# Changing a minibinder for UPF0102 protein HRbin19_00986

The target was the bacterial UPF0102 protein HRbin19_00986.

Target sequence: MSKFSKRSRSVKKYNSGKTKGKIAEDIACQYLESKGYKIIKRNFRTRYGEIDIIVLSPSNVLCFVEVKSAEKNLSLPEESINQRKISKILKNAEIFISQNKEFSQLEMRFDVITIKDGKISHIENAFSESDL

Starting binder: QDVFGFSKLSPALKRHMMSSLREVLEDLEEVEEAEEAGEVGEEEEEEVRELVELALAFLRLLFANEGLNHSFLDGASLSEIIEMIREIMRELRQ

The structures were computed rather than measured, so every effect on binding is a prediction.

## Step 1: R60Q

The predicted verdict on R60Q was essentially unchanged binding. Arg60, in the binder's second helix, had hydrogen-bonded to the backbone of target Gly118. The shorter glutamine found no lasting partner and the pose shifted, so that bond seemed dispensable. The starting design remained the incumbent.

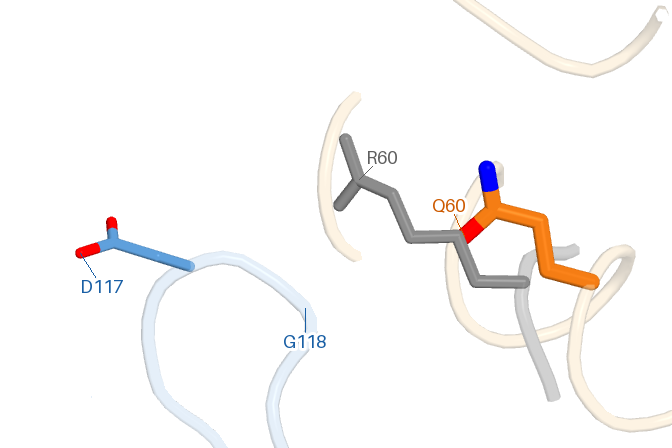
R60Q near target Asp117 and Gly118, with the old side chain gray, the new one orange and target residues blue. Dashes in these pictures mark polar contacts in a single prediction; only those that persist from model to model count as bonds in the text.

## Step 2: L54R

Next came L54R, which diminished predicted binding and was dropped. Binder Leu54, in the second helix, had nestled among target Lys20, Ile23, Ala24, Ile27 and Ile115. Arginine yielded no reliable pose, plausibly because this largely nonpolar patch could not accommodate a long, charged side chain.

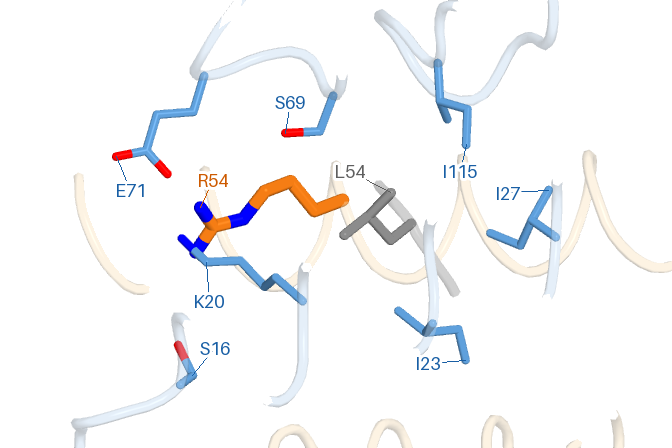
L54R, overlaid on the earlier pose, with target residues including Lys20, Ile23, Ile27 and Ile115.

## Step 3: E44D

E44D made for about the same binder in the models and was not kept. Neither acid at this second-helix position held a consistent target contact, so shortening the side chain had little to disturb.

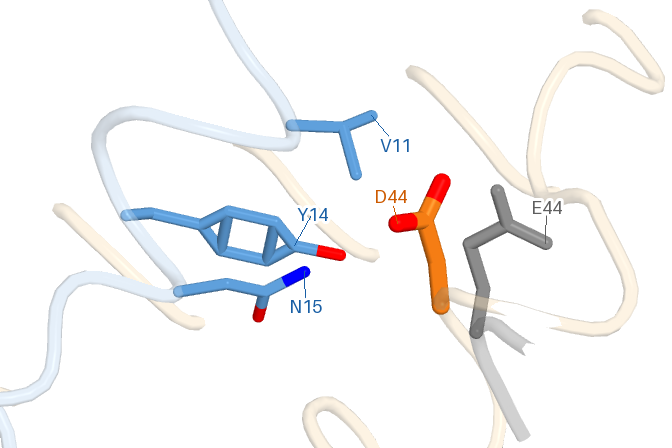
E44D near target Val11, Tyr14 and Asn15.

## Step 4: D27I

D27I was predicted to leave the binder holding the target far more tightly, and gave a new incumbent. Asp27, in the first helix, had hydrogen-bonded to target Thr19, whereas isoleucine lay against both Thr19 and Ile23. A hydrocarbon side chain probably suited that surface better than a carboxylate, which is costly to strip of water. The pose also shifted, and binder His16 gained a hydrogen bond to target Gln30.

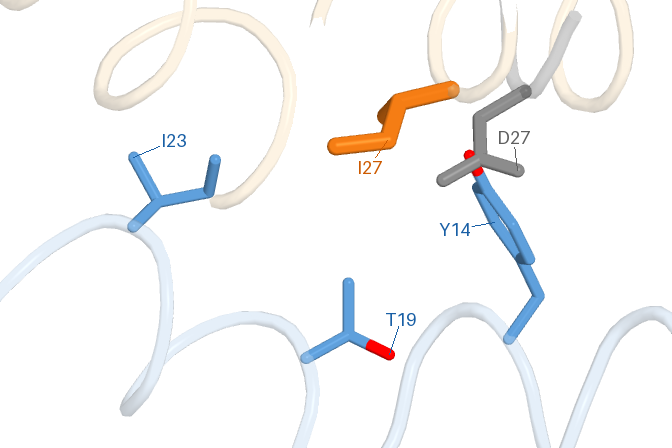
D27I near target Tyr14, Thr19 and Ile23, with the old binder overlaid on the new pose.

## Step 5: H16S/E23D

For H16S/E23D, the computed verdict was improved binding, and both first-helix changes were carried forward. Binder Ser16 hydrogen-bonded to target Asp26, where histidine had reached Gln30. Binder Asp23 kept the salt bridge to target Lys22 without the glutamate's close approach to Asp26, perhaps easing repulsion. The pose moved, restoring binder Ser10's hydrogen bonds to target Glu33. Neither change could be credited alone.

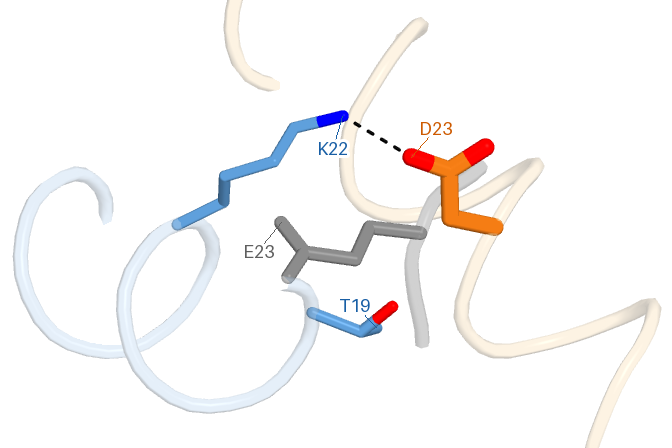
E23D near target Thr19 and Lys22, with the old binder overlaid on the new pose.

## Step 6: G41T

With G41T, predicted binding came out about equal to the incumbent's, and glycine stayed. Neither residue in this binder loop engaged the target consistently. Binder Phe58 lost contact with target Gln30, at no evident cost.

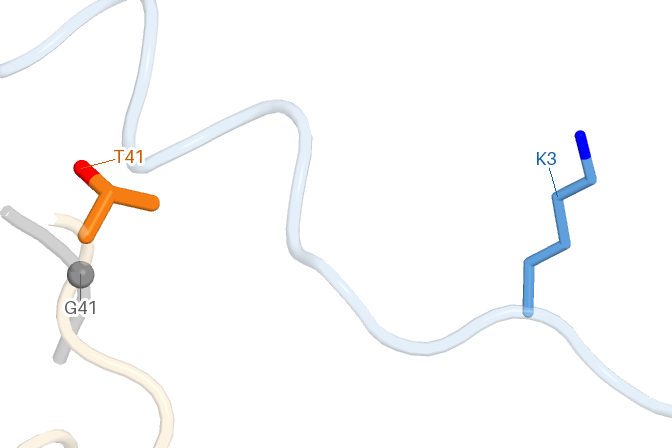
G41T near target Lys3.

## Step 7: S10H

The verdict on S10H was reduced predicted binding, and it was rejected. Ser10, in the loop before the binder's first helix, had hydrogen-bonded to target Glu33 through both side chain and backbone. Histidine kept neither bond, and in the shifted pose binder Leu13 left target Cys29, Gln30 and Glu33. The small hydroxyl had apparently helped pin down this end of the helix.

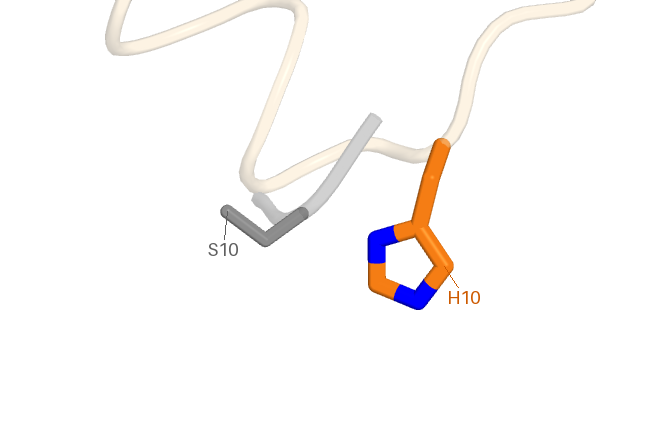
S10H, with the old binder overlaid on the new pose and no target residue close enough to draw.

## Step 8: E39Q

E39Q left modelled binding largely unaffected and was set aside. Glu39, in a binder loop, had rested against target Lys6, while glutamine only grazed Lys6 and Ser8. The negative charge seemed to contribute little there.

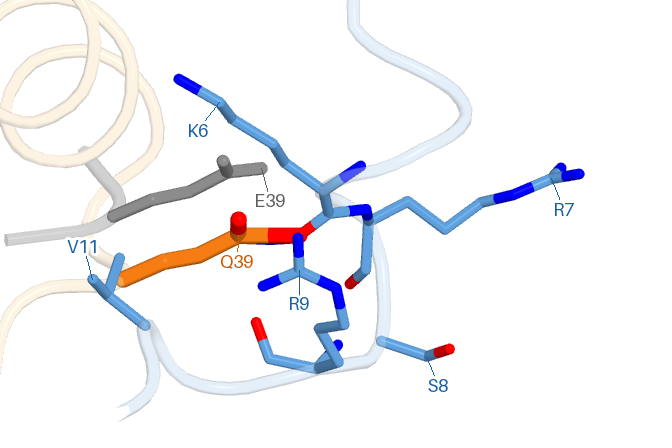
E39Q near target Lys6, Arg7, Ser8, Arg9 and Val11.

## Step 9: F58Y

Against the target, F58Y made for a much worse predicted binder and was discarded. Phe58, in the second helix, had covered target Ile27 and Gln30. Tyrosine instead met Ile23, Asp26 and Ile27, and binder Ser10 lost its backbone bond to target Glu33. The added hydroxyl may have been hard to accommodate in this largely nonpolar spot.

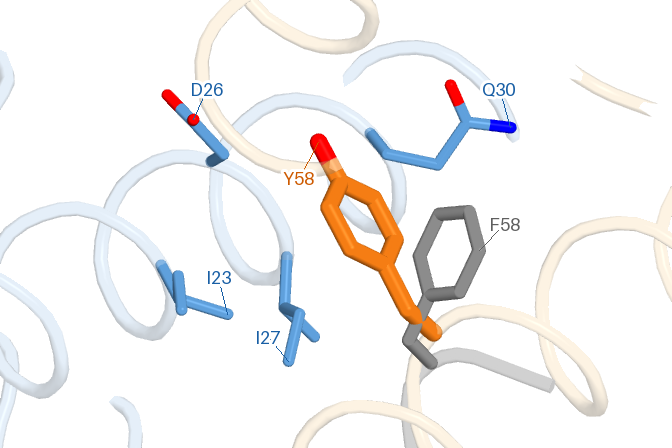
F58Y near target Ile23, Asp26, Ile27 and Gln30.

## Step 10: L9K/L54A

L9K/L54A was expected to leave the binder attached far less tightly, so neither change survived. Binder loop residue Leu9 had brushed target Gln30 and Glu33, and lysine held no contact. Binder Ala54 retained only target Ile23 from leucine's broad footprint. The pose shifted, and binder Ser10 let go of target Glu33. Underfilling the nonpolar patch was a likely cause, though the lysine's share could not be separated.

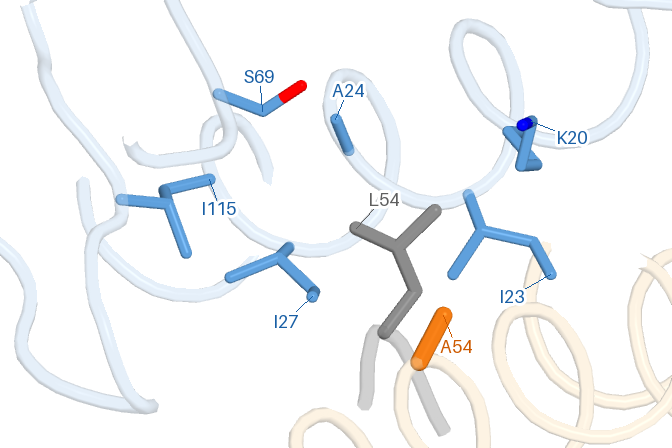
L54A near target Lys20, Ile23, Ala24, Ile27, Ser69 and Ile115.

## Step 11: E30P

For E30P, the computed verdict was greatly worsened binding, and the incumbent stood. Binder Glu30 had lain against target Lys13 and formed a salt bridge with it. Proline made no lasting contact and, lacking an amide hydrogen, may also have strained the first helix.

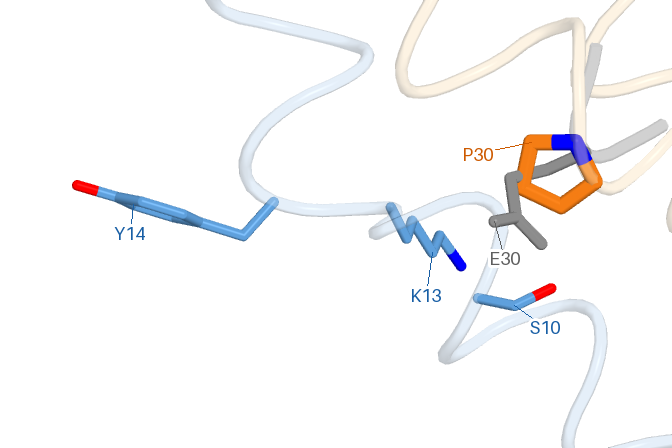
E30P near target Ser10, Lys13 and Tyr14.

## Step 12: E50F

With E50F, predicted binding came out far weaker than the incumbent's, and glutamate stayed. Glu50, in the binder's second helix, had formed a salt bridge with target Lys20. Phenylalanine touched Lys20, Ser69 and Glu71 but could not pair with the lysine's charge, which apparently mattered more than added surface.

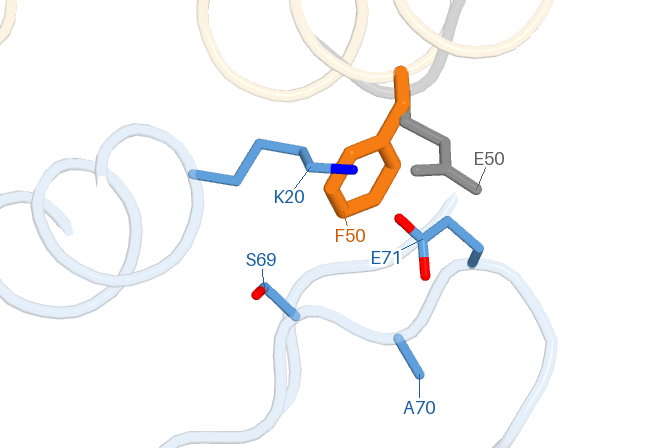
E50F near target Lys20, Ser69, Ala70 and Glu71.

## Step 13: L13T/E26Y

The verdict on L13T/E26Y was sharply reduced predicted binding, and both first-helix changes were dropped. Threonine lost binder Leu13's contacts with target Cys29, Gln30 and Glu33, while binder position 26 had no stable partner before or after. The pose moved, breaking the bonds from binder Ser10 to target Glu33 and binder Ser16 to target Asp26. The contacts implicated the lost leucine, but neither change was tested alone.

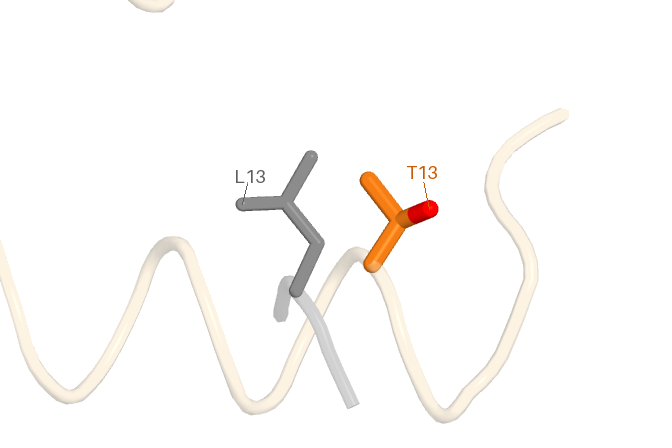
L13T, with the old binder overlaid on the new pose and no target residue close enough to draw.

## Step 14: L61F

Then came L61F, which greatly diminished modelled binding and was rejected. Leu61, in the binder's second helix, had sat against target Gln30, Tyr31 and Ile120. Phenylalanine kept those neighbors and added Ser34, so the contacts did not explain the loss. The rigid ring may have fitted poorly.

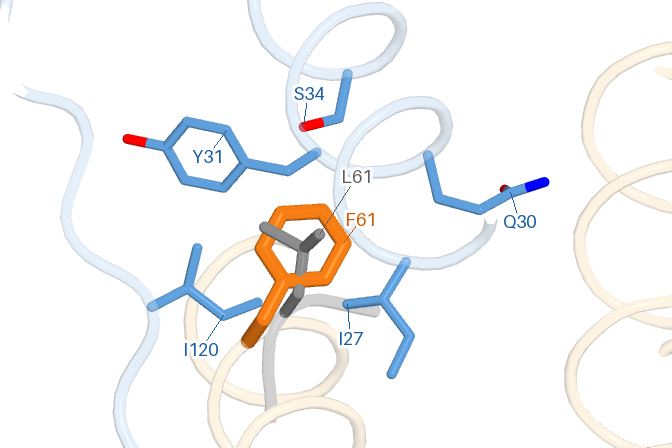
L61F near target Ile27, Gln30, Tyr31, Ser34 and Ile120.

## Step 15: E30A/L61D

E30A/L61D made for a far poorer binder in the models, and neither change was kept. Binder Ala30 gave up the salt bridge to target Lys13. Binder Asp61 hydrogen-bonded to target Gln30 and still touched Ile120, but lost Tyr31. Either the missing ion pair or a carboxylate beside nonpolar surface could have been responsible.

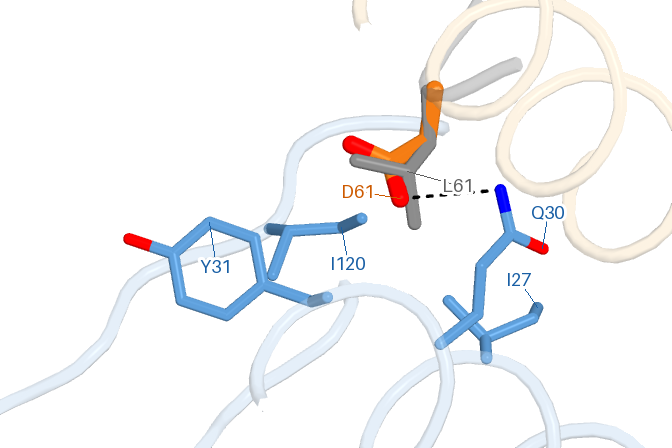
L61D near target Ile27, Gln30, Tyr31 and Ile120.

## Step 16: L9Y/E44D

L9Y/E44D was predicted to tighten binding, and this design became the incumbent. Binder Tyr9 settled against target Gln30, which leucine had only skimmed. Binder Asp44 touched target Tyr14, as glutamate by then also did. Elsewhere, binder Met17 moved from target Asp26 to Gln30, and binder Glu47 gained contact with target Lys20. E44D had been neutral in step 3, hinting at the tyrosine's broader surface, but that test used a different background.

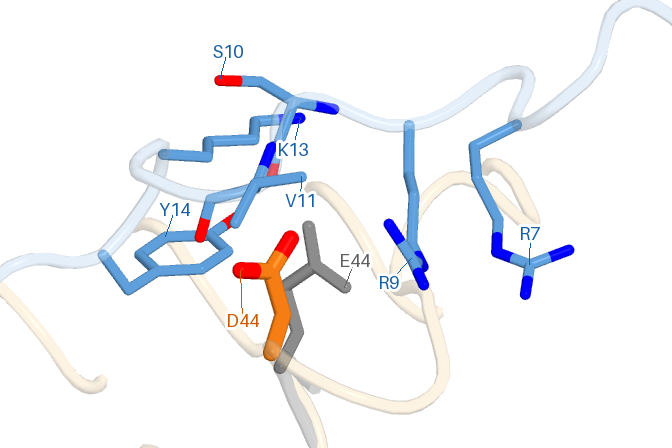
E44D near target residues including Val11, Lys13 and Tyr14.

## Step 17: R49E

For R49E, the computed verdict was roughly steady binding, and arginine stayed. Neither side chain at this second-helix position held a target contact, which probably explained why reversing the charge mattered so little.

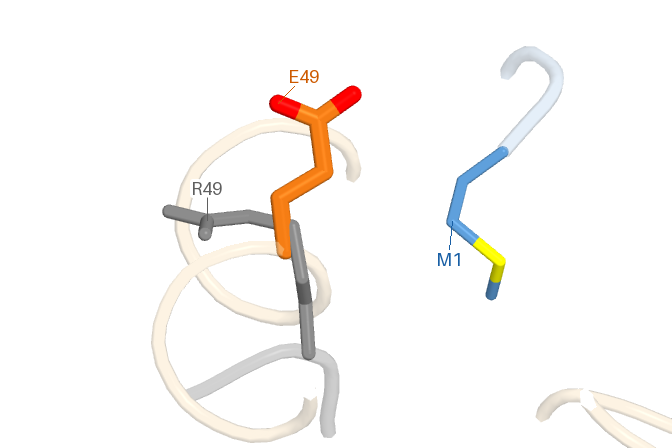
R49E near target Met1.

## Step 18: G41T/L61I

With G41T/L61I, predicted binding came out about level with the incumbent's, and neither change was adopted. Binder position 41 again had no lasting partner. Binder Ile61 kept target Gln30 and Ile120 but lost Tyr31, suggesting that a similarly sized aliphatic residue was tolerated. Binder Asp44 gained a salt bridge to target Lys13, perhaps offsetting binder Glu47's lost hydrogen bonds to target Ser16.

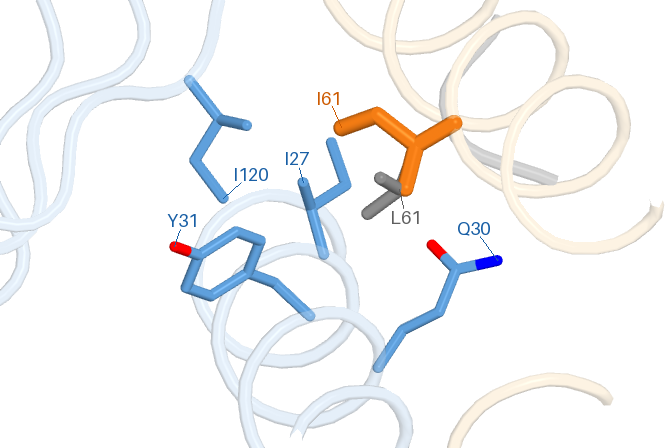
L61I near target Ile27, Gln30, Tyr31 and Ile120.

## What this target wants from a binder

The best design came from step 16 and carried L9Y/H16S/E23D/D27I/E44D. It had a confidently modelled interface and was predicted to bind far better than the starting design.

Final binder: QDVFGFSKYSPALKRSMMSSLRDVLEILEEVEEAEEAGEVGEEDEEEVRELVELALAFLRLLFANEGLNHSFLDGASLSEIIEMIREIMRELRQ

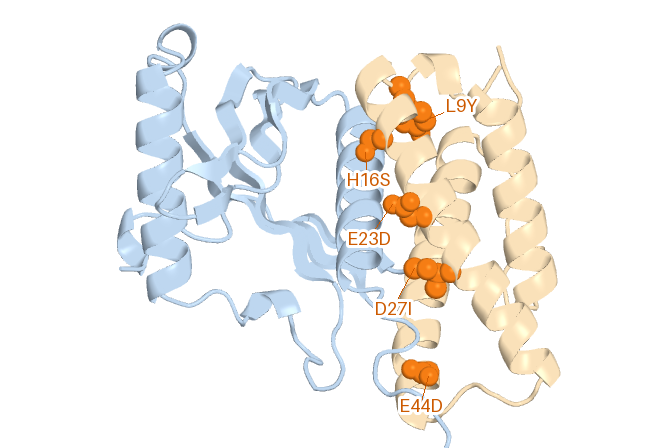
The final complex, with the target pale blue, the binder pale orange and side chains that differ from the start as orange spheres.

The predictions favored well-fitted nonpolar side chains along the target's helical face. On the binder, that meant isoleucine at 27 beside target Thr19, leucine at 54 against target Ile23 and Ile115, phenylalanine at 58 over target Ile27, and leucine or isoleucine at 61 by target Ile120. Support for binder Leu13 and Tyr9, both against target Gln30, came from paired changes.

Around these, the models favored small hydrogen-bond donors, with binder Ser10 facing target Glu33 and binder Ser16 facing target Asp26. They also favored acids opposite lysines, with binder Asp23, Glu30 and Glu50 meeting target Lys22, Lys13 and Lys20, respectively. The evidence for Ser16 and Asp23 was joint.

The predictions argued against arginine at binder position 54, proline at 30, and the ring-bearing replacements tried at 10, 50, 58 and 61, even where these touched more of the target. Binder positions 39, 41, 49 and 60 tolerated the changes tried but showed no predicted gain.